Student: The target is a cytoplasmic protein from Agaricomycetes, or possibly one domain of it: MSALTNVALPITKATITVRVIKSFEYRTERSLVLHELDLQKTTVGELKNIAKQAVKSGPGWKAYRNVDLDTLKLYTKAHGAKTSNLIINLDHDDWILGDESKTLAEVGLENETEVSFFNREAYEKYRLNPEIRWDVSG

The starting nanobody, numbered sequentially along its chain, is: QVQLQESGGGLVQAGGSLRLSCAASGTISIIFFMGWYRQAPGKERELVAGIFIDGTTNYADSVKSRFTISRDNAKNTVYLQMNSLKPEDTAVYYCAALVWNGDLRFYWGQGTQVTVSS

The predicted pose of the binder on its target:
């Protein structure tokens, strides 16, 4: 048995991917993977703080330090449809994790859930005209 | 491997103080966060206090102004000074650390009992 085979991790020792978005129009993003996270004890606000610190101080994140990261949104649910060709799911406004006091389990995270971390103002601008900037800058 | 060793728990009267210590050892490249969680009987584990690599701190509302987290980077050790202890602070206190060694991974200590008598 390999160390990585098929064991569904409990939500108390989950692996979560945070997709940190530098730019919607240039489709720049990088994944931050967190292991052994207790989804029943970690709040949305705490995940934001963890991700901000990893970007601020972690190796290989320099290019992402000029973004005001303020908003988490579910990218996929663990067993939902997944598309690697979208920078962010523009549907499902209810997937924005607005209540920082809720635990990650309460807002629907499971083992291997992916969330996006981004600037809300930039996101809202992108939603209005999702193709315009990278068509122009080409 | 990273190991976390807690110390400093015990029995104390309400209004008293305790100082918890947690030392991290093993293969450690970067520590992004160290902190304390607690779990009382019949309750879920909750964050008490944490300190991030840049020195910023986070506290549960229930312990603000009474507890102070600090660290000694040379020893990879964090401390929790707990003042004005209340019976509701009674719990097992667990040290946790978020460590980068090629991936980001949480590590947990075995816990130390704090009991506050009225």
């Amino acid at each position: 048995m390999s160390a990585l085979t098929n064991v569904a991790l409990p939500i108390t020792k989950a692996t979560i991917t945070v997709r940190v978005i530098k730019s919607f129009e240039y489709r720049t993003e990088r994944s931050l993977v967190l292991h052994e996270l207790d989804l029943q004890k970690t709040t949305v606000g705490e995940l934001k703080n963890i991700a901000k610190q990893a970007v601020k101080s972690g190796p290989g994140w320099k290019a992402y330090r000029n973004v005001d990261l303020d908003t988490l949104k579910l990218y996929t649910k663990a067993h939902g449809a997944k598309t690697s060709n979208l920078i962010i799911n523009l549907d499902h406004d209810d997937w924005i994790l607005g209540d920082e006091s809720k635990t990650l389990a309460e807002v629907g995270l499971e083992n291997e859930t992916e969330v996006s971390f981004f600037n809300r103002e930039a996101y809202e601008k992108y939603r209005l005209n999702p193709e315009i900037r990278w068509d122009v800058s080409g | 491997q990273v190991q976390l060793q807690e110390s400093g728990g015990g029995l104390v009267q309400a209004g008293g103080s305790l100082r918890l210590s947690c030392a991290a050892s093993g293969t450690i490249s970067i520590i992004f966060f160290m902190g304390w969680y607690r779990q009382a009987p019949g309750k879920e584990r909750e964050l008490v206090a944490g300190i991030f690599i840049d020195g910023t701190t986070n506290y549960a509302d229930s312990v603000k102004s009474r507890f102070t987290i600090s660290r000694d980077n040379a020893k990879n050790t964090v401390y929790l000074q707990m003042n004005s202890l209340k019976p509701e602070d009674t719990a097992v206190y667990y040290c946790a650390a978020l460590v980068w060694n090629g991936d980001l991974r949480f590590y947990w200590g075995q816990g130390t009992q704090v009991t506050v008598s009225s």

Where does it sit?

Tutor: On the target's strand from L32 to E36, its helix from N49 to S57, and loop residues including K41 and P59. Every structure and binding effect here is computed, not measured.

Student: What does R105->Y do in CDR3?

Tutor: Predicted affinity is far higher, so the mutation stays. Arginine lies against the target's H35 and forms a salt bridge with E36; tyrosine keeps only H35. Meanwhile, binder D103 gains a hydrogen bond to H35 and contact with target V33, and binder W100 reaches target L32. A better seated loop may outweigh the lost charge pair.

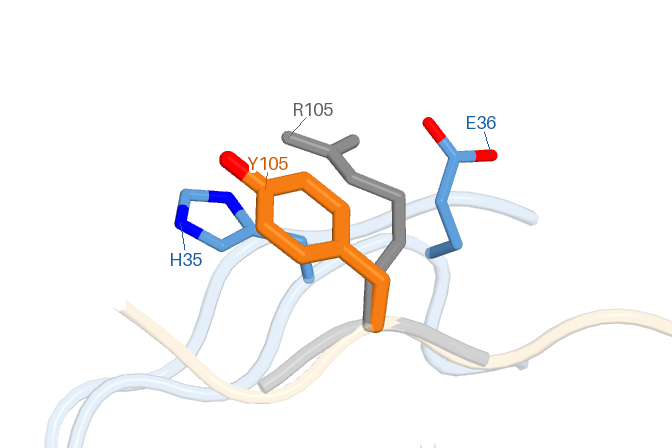
R105->Y beside target H35 and E36, with the old side chain gray, the new one orange and target residues blue. Each close-up shows one of several predicted models, with close polar atoms joined by dashes; a bond that most other predictions lack is treated as absent in the text.

Student: And W100->F, in the same loop?

Tutor: It comes out behind in the prediction, and tryptophan stays. W100 spans the target's L32, A54, G58 and P59. In this setting the smaller ring reaches only P59, probably leaving that nonpolar patch less covered.

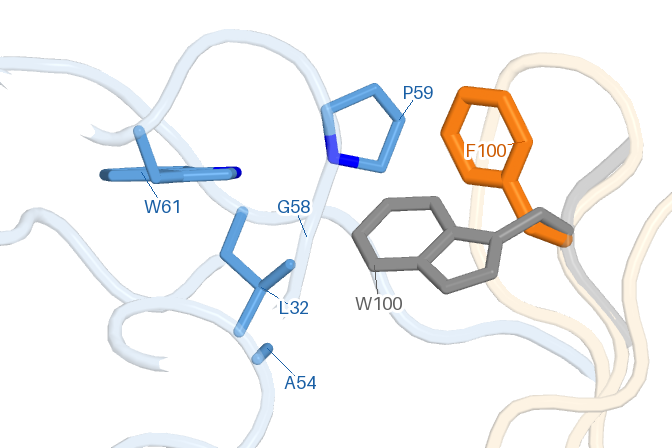
W100->F with target L32, A54, G58, P59 and W61.

Student: What about the binder's F32->L, in CDR1?

Tutor: This variant is predicted to bind more tightly and becomes the best design so far. Both side chains rest on the target's Q53 and A54, but binder D54 now gains a hydrogen bond to Q53. Perhaps the smaller leucine lets its neighbors settle against the helix.

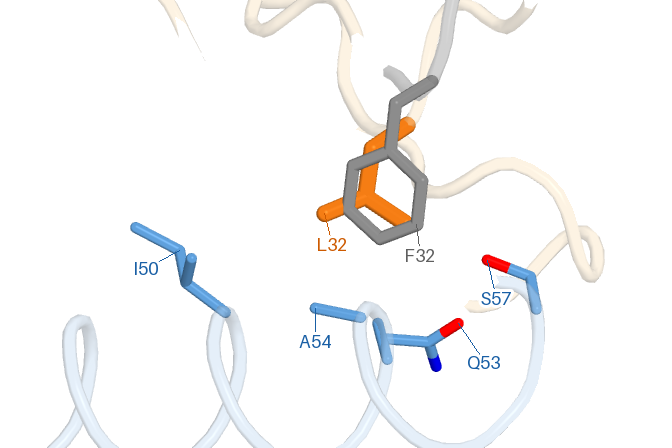
F32->L with target I50, Q53, A54 and S57.

Student: How does F52->L fare in CDR2?

Tutor: It is far inferior by the score. Phenylalanine covers N49, I50 and Q53 on the target helix, whereas leucine meets K56 instead. The nanobody shifts, and its L32 leaves target Q53 and A54. The broad ring seems to help position the binder.

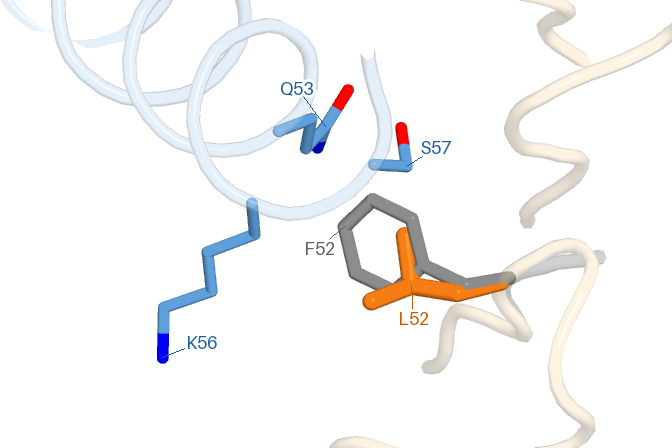
F52->L near target Q53, K56 and S57, with the old binder laid onto the new pose.

Student: Suppose D54->G, D103->Y and Y105->N come together.

Tutor: Predicted affinity is much lower. This removes D54's hydrogen bond to target Q53 and salt bridge with K56, along with the carboxylate and ring that meet target H35. The variant cannot be placed reliably, so its new contacts are unknown, and no single mutation can be blamed.

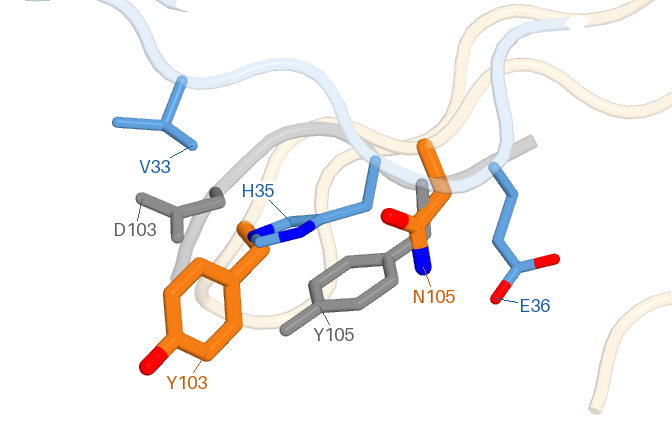
D103->Y and Y105->N with target V33, H35 and E36.

Student: And F52->H with Y105->P?

Tutor: The pair is computed to be strongly unfavorable, again without a dependable binding arrangement. Histidine puts a more polar ring where phenylalanine meets target I50, while proline replaces the ring on target H35 and constrains the backbone. Either or both could be responsible.

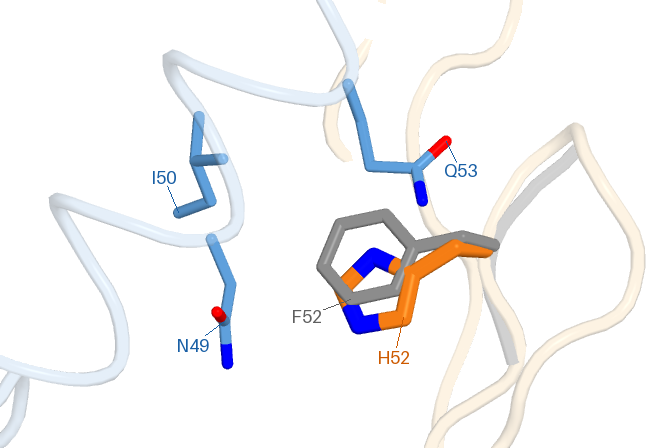
F52->H near target N49, I50 and Q53, with the variant laid onto the earlier design's pose.

Student: What happens with F106->M in CDR3?

Tutor: Predicted affinity is about unchanged, so phenylalanine stays. Methionine keeps the backbone hydrogen bond to target H35 and the contact with E36, but loses L37 and I50. Those two contacts appear dispensable here.

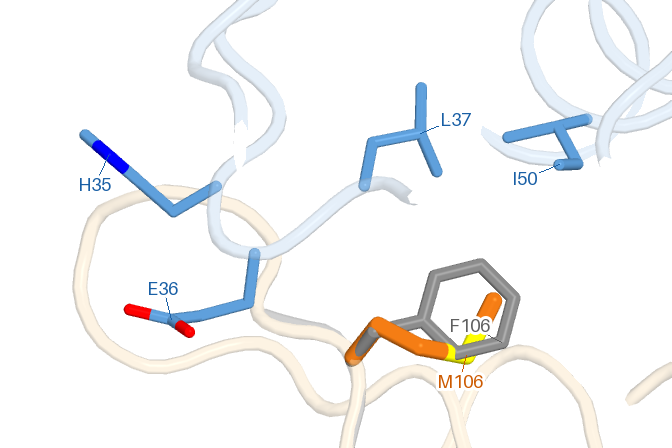
F106->M with target H35, E36, L37 and I50.

Student: How about I30->M with Y105->H?

Tutor: They come out level in the prediction and are not kept. In CDR1, isoleucine only grazes target P59, and methionine merely brushes S57 through P59. Histidine at 105 lies against target H35 as tyrosine does, suggesting that another ring can serve there.

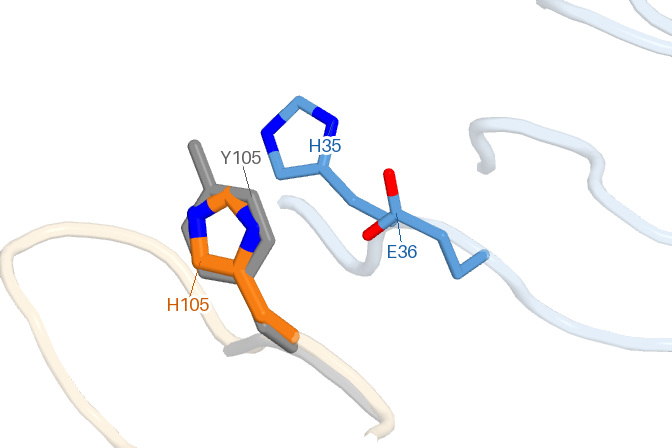
Y105->H with target H35 and E36.

Student: What does D103->M do?

Tutor: This variant is predicted to bind far more weakly. Methionine still touches target H35, but loses the hydrogen bond to it and the contact with V33. The binder shifts, and its framework E44 loses a salt bridge to target K41. Aspartate's polar contact may help align CDR3 with the strand.

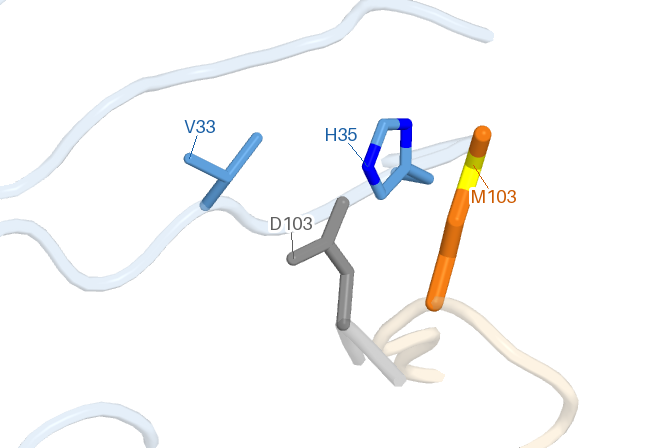
D103->M with target V33 and H35.

Student: And L98->V with F106->Y, both in CDR3?

Tutor: By the score they roughly tie with the best design so far, which stands. Valine, though shorter, still reaches target I50. Tyrosine keeps the backbone bond to target H35 and contact with L37, while giving up E36 and I50.

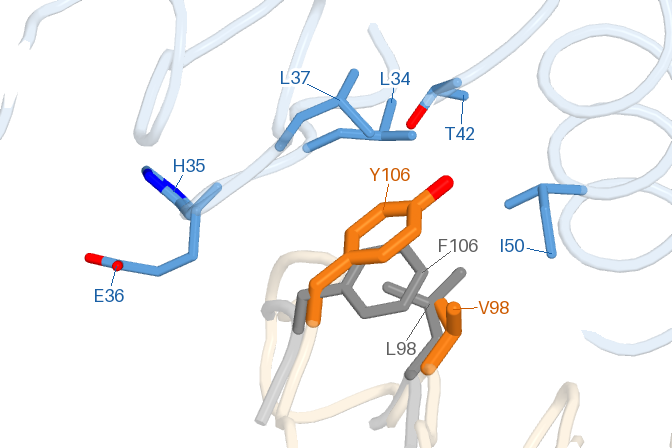
L98->V and F106->Y with target H35, E36, L37 and I50.

Student: What about D103->E?

Tutor: Predicted affinity is lower, so aspartate stays. Glutamate has the same charge, touches target V33 and H35, and keeps the hydrogen bond, so the contacts don't explain the loss. Its extra methylene might make that geometry harder to hold.

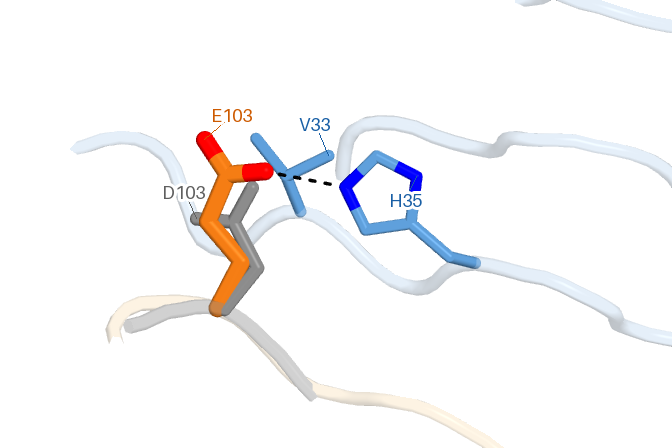
D103->E with target V33 and H35.

Student: And next door, L104->M?

Tutor: It is computed to be about neutral, and leucine remains. Both cover the target's L32 and L34. Methionine adds target A54 and keeps the backbone bond to H35, but loses the one to V33 as the binder shifts. Gains and losses may cancel.

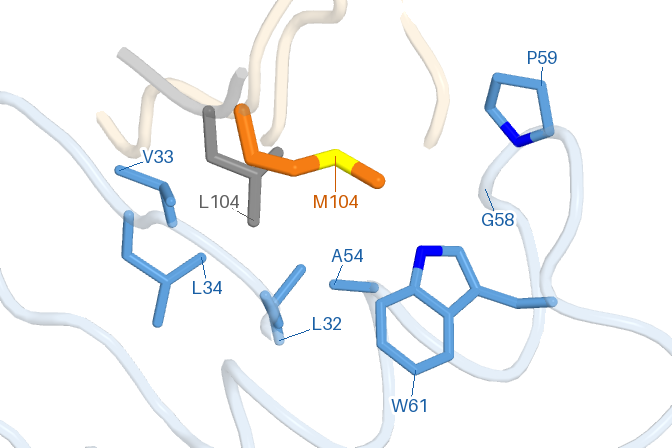
L104->M with target L32, V33, L34 and A54.

Student: What if the binder takes L32->F and Y105->N?

Tutor: It falls far behind in the prediction, with no trustworthy placement to read contacts from. Phenylalanine undoes the earlier change beside target Q53 and A54, and asparagine removes the ring against H35. Both variants with N105 fare badly, but neither isolates it.

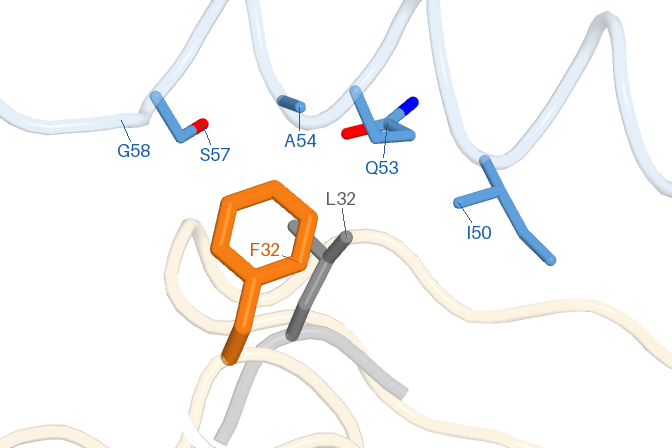
Binder L32->F with target I50, Q53, A54 and S57.

Student: How does W100->F do together with F106->P?

Tutor: The pair is superior by the score, and both mutations carry forward. F100 now covers the target's L32, A54, G58 and P59, as tryptophan does, and adds W61. Proline, lacking an amide hydrogen, loses the backbone bond to target H35 and touches only E36, while binder Y105 gains a hydrogen bond to H35. Since W100->F alone is computed to be unfavorable in an earlier design, proline may reshape the loop to suit it. Binder position 32 also differs between those designs, so the credit is uncertain.

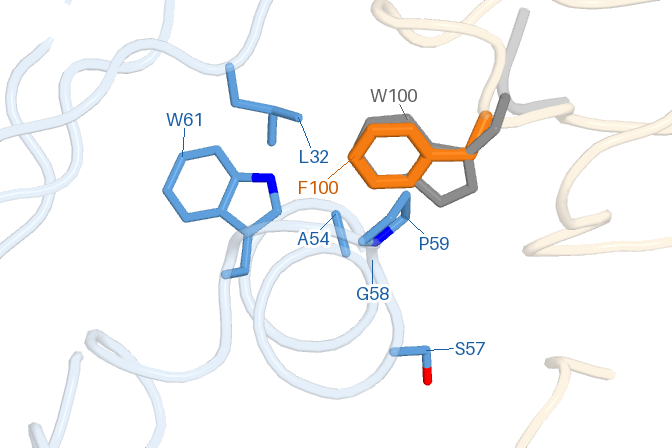
W100->F with target L32, A54, G58, P59 and W61.

Student: What about S29->E, I30->L and I31->V in CDR1?

Tutor: Together they are predicted to bind more tightly, giving a new best design so far. Position 30 trades target P59 for S57, at the end of the helix. Positions 29 and 31 have no lasting contact before or after, so the contacts say little about which mutation helps.

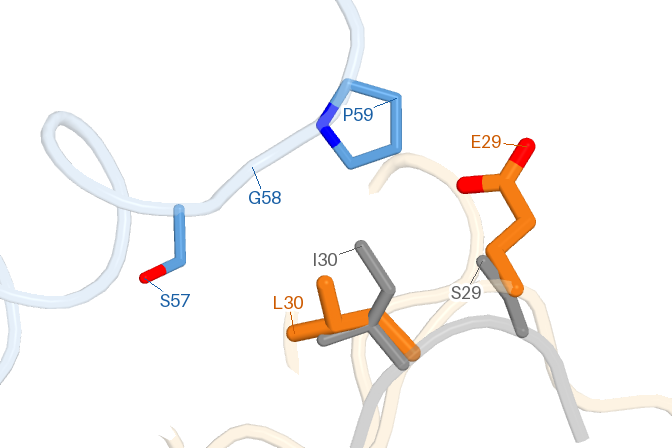
I30->L and S29->E with target S57, G58 and P59.

Student: And I53->M in CDR2?

Tutor: Predicted affinity hardly moves, and isoleucine stays. Either side chain only skims target S57. Binder D54 gains packing against target K56, while binder F52 loses target I50, possibly an even trade.

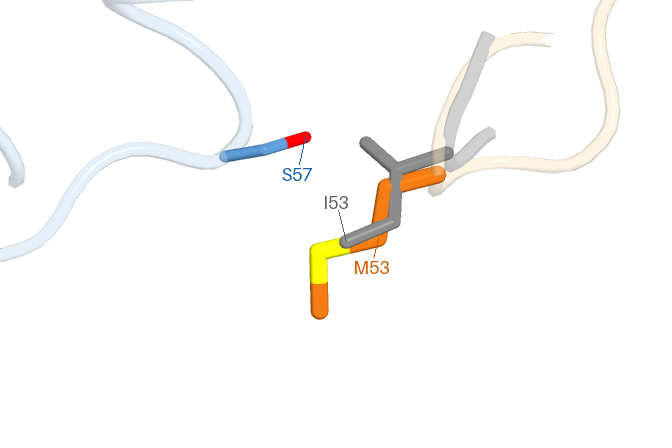
I53->M with target S57.

Student: Which design is best overall?

Tutor: The one carrying S29->E, I30->L, I31->V, F32->L, W100->F, R105->Y and F106->P. It has a confidently modelled interface and is predicted to bind far more tightly than the start. Its sequence is: QVQLQESGGGLVQAGGSLRLSCAASGTIELVLFMGWYRQAPGKERELVAGIFIDGTTNYADSVKSRFTISRDNAKNTVYLQMNSLKPEDTAVYYCAALVFNGDLYPYWGQGTQVTVSS

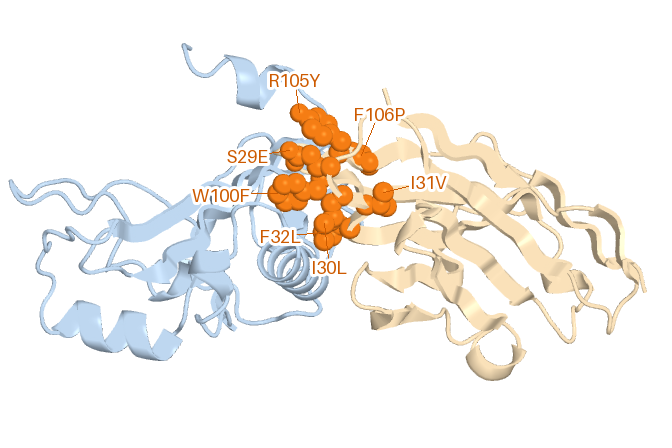
The whole final complex, with the target pale blue, the binder pale orange and side chains that differ from the start as orange spheres.

Student: So what does this target want from a binder?

Tutor: Along the target strand, the predictions favor a short aspartate at binder position 103, bonded to H35, and a ring at 105, with tyrosine well ahead of arginine. Between them, leucine or methionine at 104 supplies nonpolar packing and backbone pairing.

Against the helix, they favor phenylalanine at binder position 52 and leucine at 32. Binder D54 pairs with target Q53 and K56, and binder E44 with target K41, though neither is tested alone. An aromatic residue at 100 covers the patch around target P59, with phenylalanine favored only in the company of P106.

Binder positions 30, 53, 98 and 106 tolerate some change. The predictions argue against leucine at 52 and methionine or glutamate at 103 and, less certainly, against combinations that put asparagine or proline at 105.